# Nanobody variants against a plasmid stabilization protein

The target is a plasmid stabilization protein from Hyphomicrobiales.

Target sequence: MSKVRFLAFARTNLVDILGHVTEISGSLTTAQGFVARLRRQCHRLARLPGRLGRSRPELQSDLRSFPCESYVIFFRYEAGTVEIVAMLHASRDPGPHLTDHPSSE

Starting nanobody, numbered sequentially along its chain: QVQLQESGGGLVQAGGSLRLSCAASGYTFTPEFMGWYRQAPGKEREFVAAITSRGRTHYADSVKGRFTISRDNAKNTVYLQMNSLKPEDTAVYYCAAVYYEGDDFEIYWGQGTQVTVSS

Computed backbone of the complex, before any changes:
Amino acid sequence: MSKVRFLAFARTNLVDILGHVTEISGSLTTAQGFVARLRRQCHRLARLPGRLGRSRPELQSDLRSFPCESYVIFFRYEAGTVEIVAMLHASRDPGPHLTDHPSSE
Amino acid sequence: QVQLQESGGGLVQAGGSLRLSCAASGYTFTPEFMGWYRQAPGKEREFVAAITSRGRTHYADSVKGRFTISRDNAKNTVYLQMNSLKPEDTAVYYCAAVYYEGDDFEIYWGQGTQVTVSS
Repeated sequence: MSKVRFLAFARTNLVDILGHVTEISGSLTTAQGFVARLRRQCHRLARLPGRLGRSRPELQSDLRSFPCESYVIFFRYEAGTVEIVAMLHASRDPGPHLTDHPSSE
Repeated sequence: QVQLQESGGGLVQAGGSLRLSCAASGYTFTPEFMGWYRQAPGKEREFVAAITSRGRTHYADSVKGRFTISRDNAKNTVYLQMNSLKPEDTAVYYCAAVYYEGDDFEIYWGQGTQVTVSS
């Protein structure tokens, strides 16, 4: 069973999503629940057998994507770990954030 | 434990201004998100304003253009400048701080500070 690791950019994305959903819903509790659902999907990517999501070699050679709610989870499988690279709204162009420089901690 | 110290509340006439402060202590890390919520008598607590550690701000529609949130990360302190105050702004104002701990966010609340706007 793979572990999940949120890279620095992905952690920043989660904080921004928390703030955005708080503003829209008027409720920090609702926003926390939404972020928790995104995090649970990340853990499912590590728990389920096989390599999930869609390969995204046009962004990075080992990068994969998986849609969740109105966001897309960008991640890769590393020995014993699923690294969460970014979580971007489905309407956004991921290229500026993900091409040539993978997020790291 | 994380503690939030609120200050700056009080009585002010309509059209006036107040500046609220909230300092977070008890962690070695900067809070990822700090914000203000308010509760008027007989009403549910509602969102007012929030700011992330990177400076991105969020406001409730009812306060946009009148309230400004800002942050001093070195002091883990958030400020709420409240201008053009109305009687409808009368409430207890609560500070909230959110810390990222492992896989979860933890939310901490202050004790609240009373803001009363008289006509």

All structures and outcomes here are computed predictions, not experimental measurements.

## 1. F105L

F105L makes predicted binding much stronger than in the starting design. In the binder's CDR3, Phe105 lies against target Leu14, Val15, Leu18 and Val35. Leucine keeps Leu14, Val15 and a backbone hydrogen bond to target Gln32. Meanwhile, binder Tyr100 gains contact with target Val15 and a hydrogen bond to the backbone of target Arg11, with which binder Asp103 now forms a salt bridge. The smaller side chain may let the loop settle better. This candidate becomes the incumbent, the design on which the next is built.

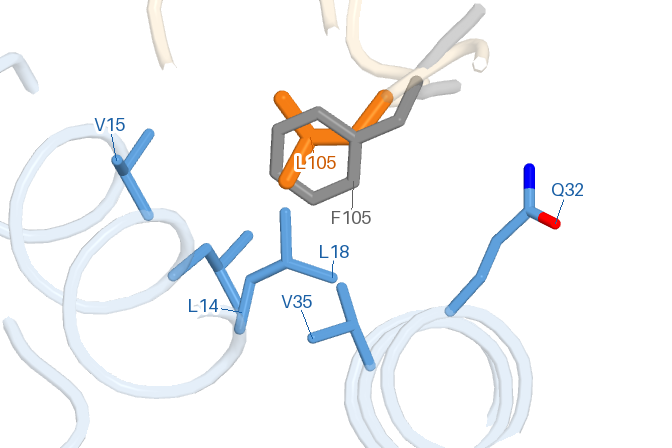
F105L, with the old side chain gray, the new one orange, and target Leu14, Val15, Leu18, Gln32 and Val35 blue. Throughout, dashed lines are the polar contacts of just the one model drawn; the text goes by what most predictions agree on, which may be fewer bonds.

## 2. H58W

With H58W, predicted binding improves over the incumbent. His58 in the binder's CDR2 touches target Gly19 and hydrogen-bonds to Glu23. Tryptophan gives up that bond but covers target Asp16, Gly19, His20 and Glu23, and binder Arg56 also reaches Asp16. Glycine leaves an open patch on a helix, which probably suits a broad ring. The mutation is carried forward.

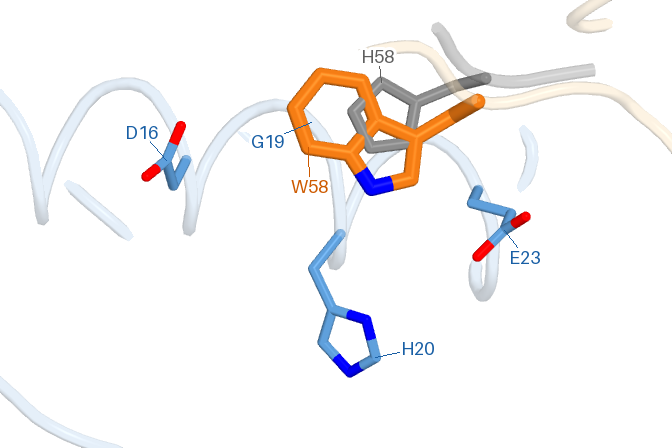
H58W beside target Asp16, Gly19, His20 and Glu23.

## 3. F33L and D104I

For F33L with D104I, the prediction is better binding. In CDR1, binder Phe33 touches target Val15, Leu18, Gly19 and Leu28, whereas leucine meets only Leu18. Binder Asp104 forms a salt bridge with target Arg39, which isoleucine merely grazes. These losses do not explain the gain, and neither mutation can be credited alone. Both enter the incumbent.

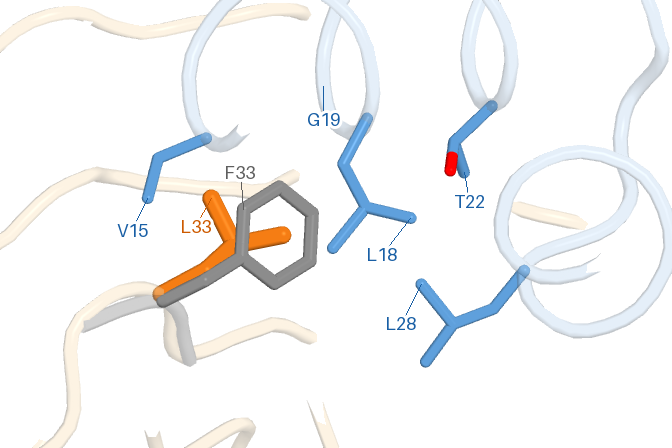
F33L among target Val15, Leu18, Gly19, Thr22 and Leu28.

## 4. W58R and I107P

W58R and I107P together leave predicted binding about the same. Binder Arg58 loses target Asp16 but still spans Gly19, His20 and Glu23, adding a salt bridge to the last. Binder Pro107 keeps target Leu28 and Gln32 but loses Thr29. Elsewhere, binder Arg56 loses its salt bridge and Leu105 its backbone hydrogen bond, so gains and losses may cancel. The incumbent stays.

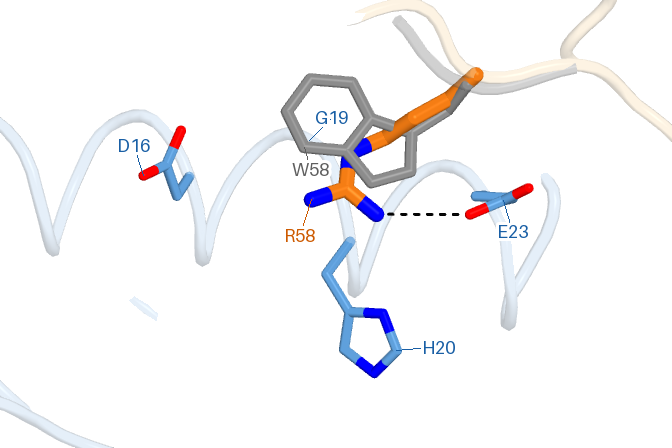
W58R beside target Asp16, Gly19, His20 and Glu23.

## 5. A96R

With A96R, predicted binding deteriorates sharply. Binder Ala96 only brushes target Leu28, and the arginine variant cannot be placed reliably on the target. There may be too little room for a long, charged side chain, but no contacts are available to confirm this. The mutation is dropped.

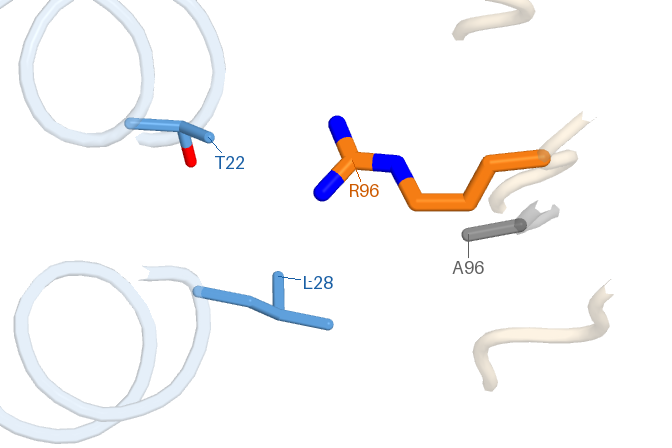
A96R with target Thr22 and Leu28.

## 6. W58N

For W58N, the prediction is worse binding. Binder Asn58 hydrogen-bonds to target Glu23 and touches Gly19, but no longer covers Asp16 or His20. Binder Leu33 shifts from target Leu18 to Val15, binder Val98 leaves target Leu28, and binder Arg54 loses its salt bridge to target Asp16. A hydrogen bond apparently cannot replace the ring's broad surface, and tryptophan stays.

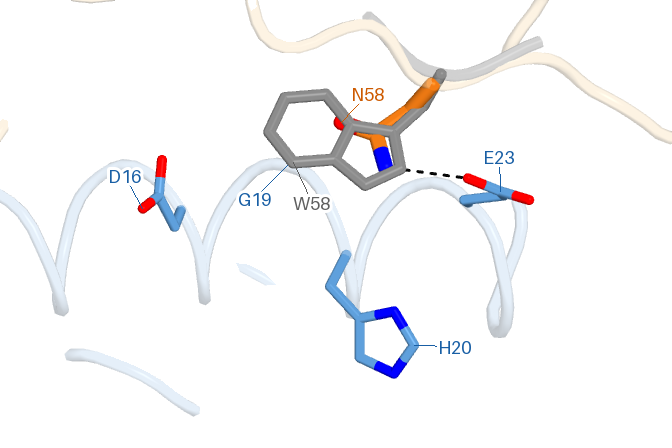
W58N near target Asp16, Gly19, His20 and Glu23.

## 7. Y100F

Y100F makes essentially no difference to modelled binding. Without its hydroxyl, binder residue 100 loses the hydrogen bond to the backbone of target Arg11, but it keeps touching Arg11 and Val15 and adds Leu14. Binder Leu105 also reaches target Leu18. The ring seems to matter more than the hydroxyl. The incumbent is retained.

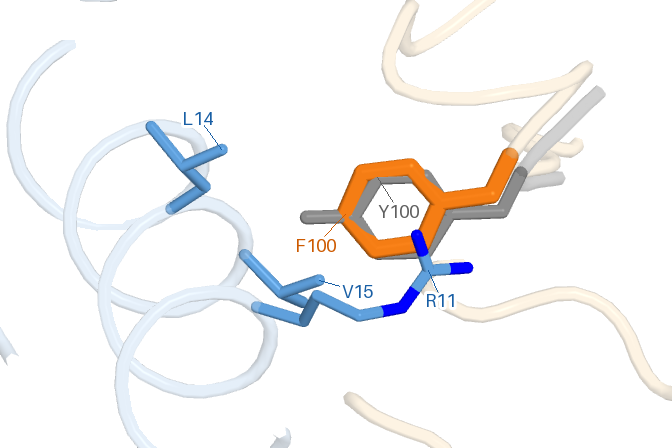
Y100F beside target Arg11, Leu14 and Val15.

## 8. W58Q

With W58Q, computed binding falls far below the incumbent's. Glutamine retains only target Gly19 and Glu23, while binder Leu33 and Val98 part from target Leu18 and Leu28, respectively. A new backbone hydrogen bond from binder Tyr59 to target Glu23 does not appear to compensate for the lost packing. The candidate is set aside.

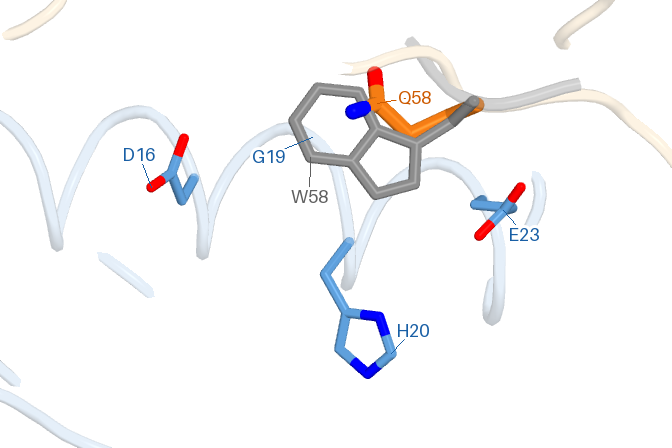
W58Q with target Asp16, Gly19, His20 and Glu23.

## 9. D103Y

For D103Y, the prediction is no real change. Binder Asp103 rests against target Phe6 and pairs with Arg11. Tyrosine gives up the salt bridge and lies against target Arg5 and Phe6, plausibly exchanging charge attraction for surface contact. The incumbent keeps aspartate.

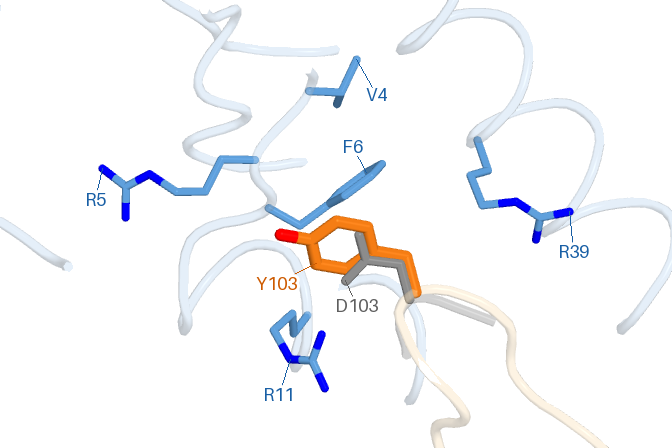
D103Y among target Val4, Arg5, Phe6, Arg11 and Arg39.

## 10. D103E

D103E leaves expected binding about where it is. The longer acid still touches target Phe6, but hydrogen-bonds to target His43 instead of pairing with Arg11. Preserving a charge therefore need not preserve its partner. The mutation is not adopted.

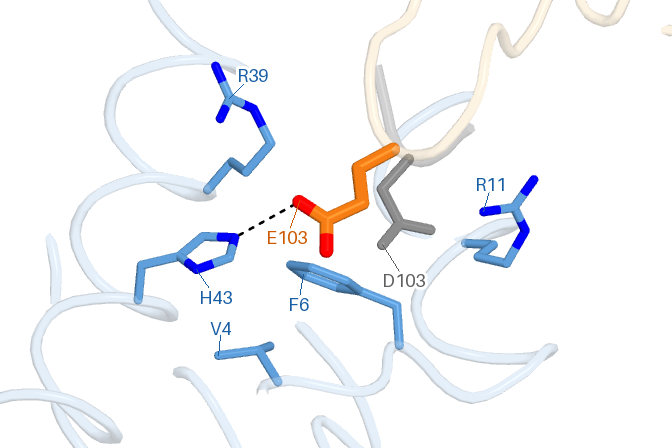
D103E among target Val4, Phe6, Arg11, Arg39 and His43.

## 11. Y59R

With Y59R, predicted binding holds steady, and the incumbent stays. Both tyrosine and arginine at this binder CDR2 position make only glancing contact with target Glu23. No salt bridge appears, so placing a positive charge near an acid is not enough in itself.

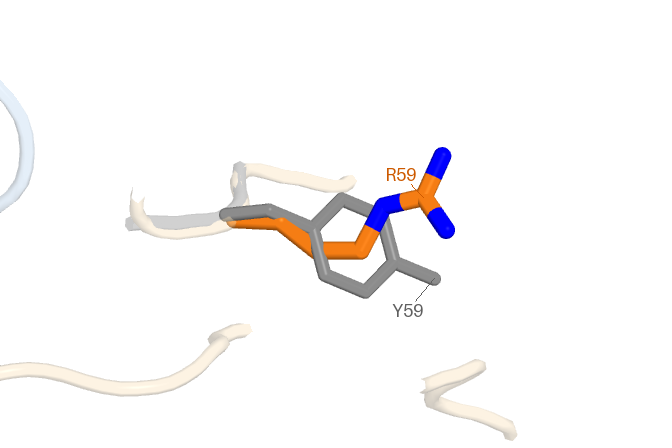
Y59R, with no target residue close enough to be drawn.

## 12. W58L and A96M

For W58L with A96M, the prediction is far worse binding. Binder Leu58 reaches only target Gly19 and Glu23, and binder Met96 finds no lasting partner in place of alanine's light touch on target Leu28. Binder Leu33 loses its packing, Arg54 its salt bridge, and Phe47 its backbone hydrogen bond with target Gly26. This resembles the other small replacements at position 58, although methionine may contribute. Neither mutation is kept.

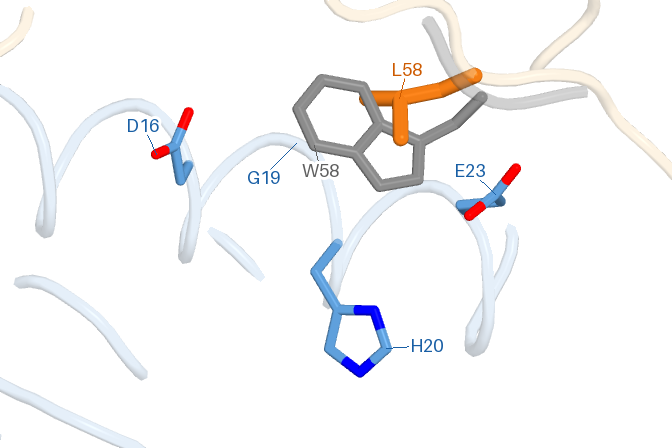
W58L beside target Asp16, Gly19, His20 and Glu23.

## 13. E106K

E106K makes no appreciable difference to computed binding. Binder Glu106 just skims target Gln32, and lysine has no consistent contact. Even a charge reversal is tolerated, probably because this CDR3 side chain lies at the margin of the interface. The incumbent stands.

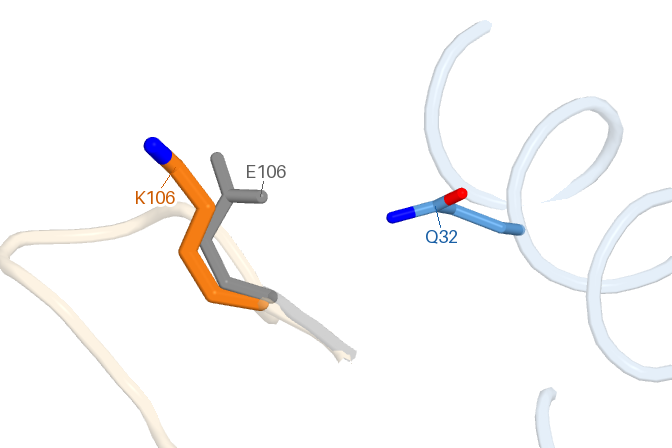
E106K near target Gln32.

## 14. I104V

With I104V, modelled binding stays level with the incumbent. Binder Val104 settles against target Arg39, which isoleucine scarcely reaches. Both side chains are branched and nonpolar, and the closer contact seems too minor to matter. Isoleucine remains.

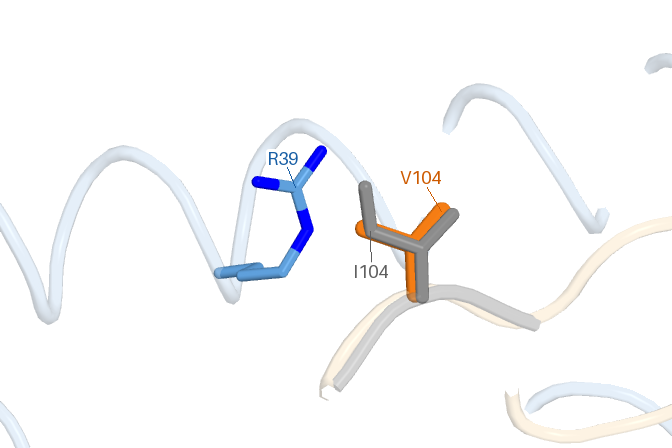
I104V beside target Arg39.

## 15. D103I

For D103I, the prediction is about equal binding. Binder Ile103 loses the salt bridge to target Arg11, keeps Phe6, and adds packing and a backbone hydrogen bond with target Arg39. Every residue tried here touches Phe6, while the other partners appear interchangeable. The incumbent is unchanged.

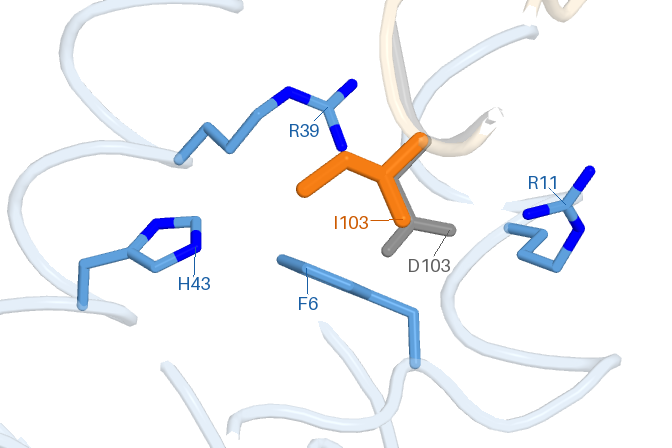
D103I among target Phe6, Arg11, Arg39 and His43.

## 16. T52Y

T52Y makes predicted binding much weaker. In CDR2, binder Thr52 sits against target Val15. Tyrosine keeps that contact, reaches target Asp16 and hydrogen-bonds to its backbone. However, binder Arg56 loses its salt bridge to Asp16, binder Arg54 leaves target Thr12, and target Leu18 meets binder Leu105 instead of Leu33. The bulky ring probably disturbs its neighbours at a cost exceeding its own gains. Threonine stays.

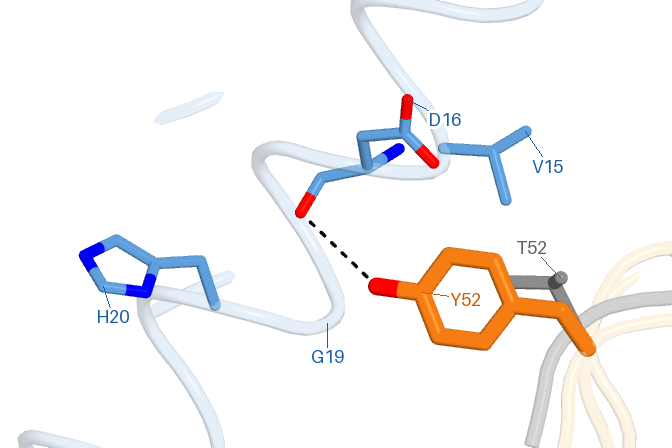
T52Y beside target Val15, Asp16, Gly19 and His20.

## 17. Y100W

With Y100W, expected binding holds steady. Like phenylalanine, tryptophan touches target Arg11, Leu14 and Val15 without tyrosine's hydrogen bond. Binder Gly102 also loses its backbone hydrogen bond to Arg11. Added nonpolar contact may offset these losses, and the incumbent is retained.

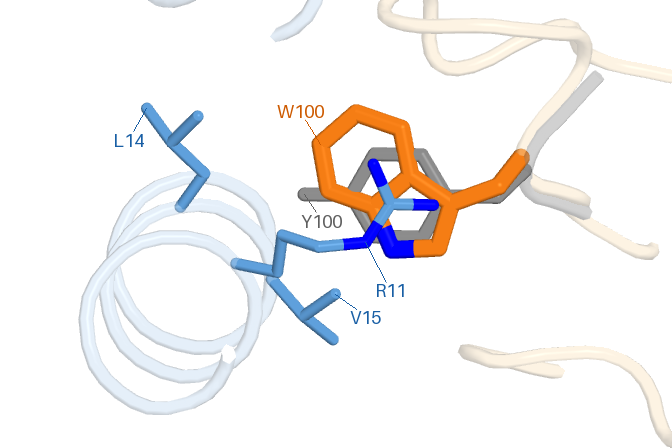
Y100W with target Arg11, Leu14 and Val15.

## 18. T52Y and Y100D

For T52Y with Y100D, the prediction is far worse binding. In the incumbent, both binder positions touch target Val15, but this variant yields no dependable model of the complex. T52Y is already very unfavorable alone, so any cost of replacing the ring at position 100 with an acid remains unresolved. Both mutations are dropped.

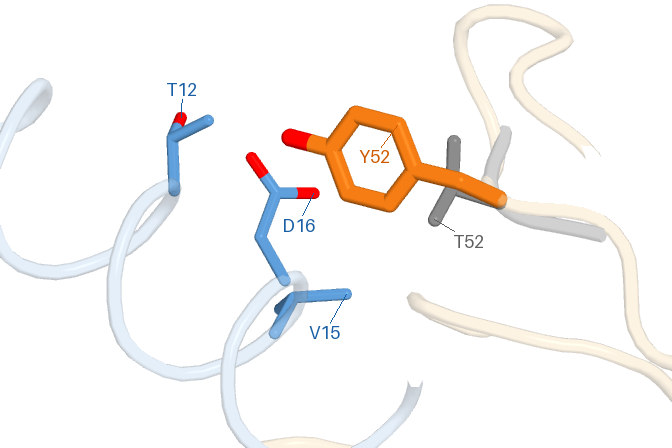
T52Y, with the variant laid onto the incumbent's pose, near target Thr12, Val15 and Asp16.

## 19. W58T

W58T makes computed binding much weaker. Of the target patch that tryptophan covers, threonine reaches only Glu23. Binder Leu33 again leaves target Leu18, and binder Phe47 loses its backbone hydrogen bond with target Gly26. A short side chain here seems to unsettle the wider interface, and the mutation is not kept.

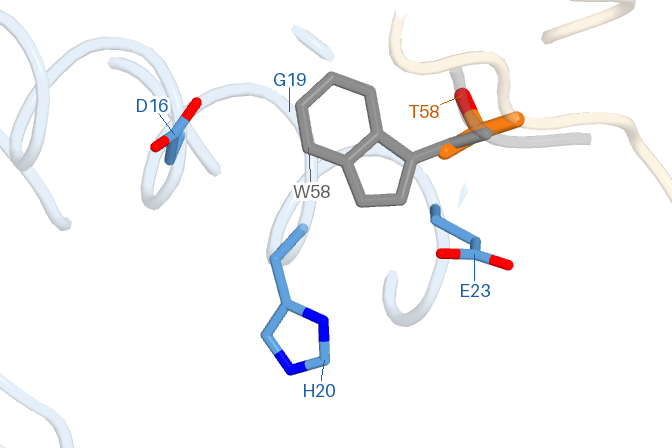
W58T near target Asp16, Gly19, His20 and Glu23.

## What the target wants from a binder

The best design is candidate 3, which carries F33L, H58W, D104I and F105L. Its interface is modelled with confidence, and its predicted binding is far better than the starting nanobody's.

Final sequence: QVQLQESGGGLVQAGGSLRLSCAASGYTFTPELMGWYRQAPGKEREFVAAITSRGRTWYADSVKGRFTISRDNAKNTVYLQMNSLKPEDTAVYYCAAVYYEGDILEIYWGQGTQVTVSS

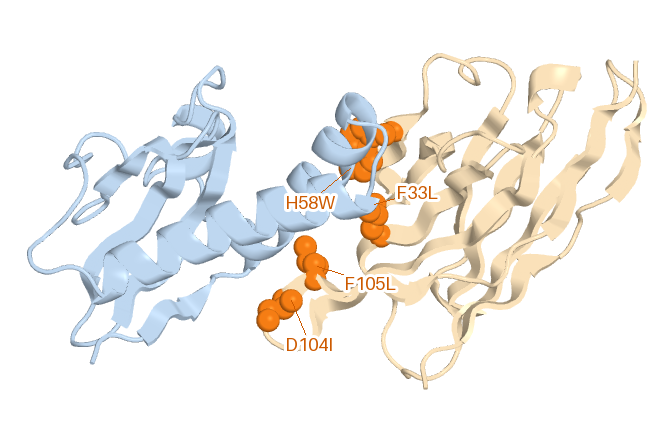
The final complex, with the target pale blue, the binder pale orange and the side chains that differ from the start as orange spheres.

The predictions favor a large side chain at binder position 58, spanning the target helix across Gly19, His20 and Glu23. Tryptophan does best among the single mutations, and arginine keeps pace in a candidate that also carries I107P. At binder position 105, leucine is favored over phenylalanine against target Leu14 and Val15, while tyrosine, phenylalanine and tryptophan serve similarly at position 100. Binder Leu33 and Ile104 are favored as a pair.

Around these, binder Arg54 and Arg56 pair with target Asp16, binder Lys64 pairs with target Glu23, and binder Tyr37, Val98, Ile107 and Trp109 surround target Leu28, though none is tested alone. Binder positions 59, 103 and 106 tolerate the changes tried without predicted gain.

The predictions argue against asparagine, glutamine, threonine and probably leucine at binder position 58, tyrosine at 52 and arginine at 96. They favor side chains that cover the target's helical surface while leaving the neighbouring packing and salt bridges in place.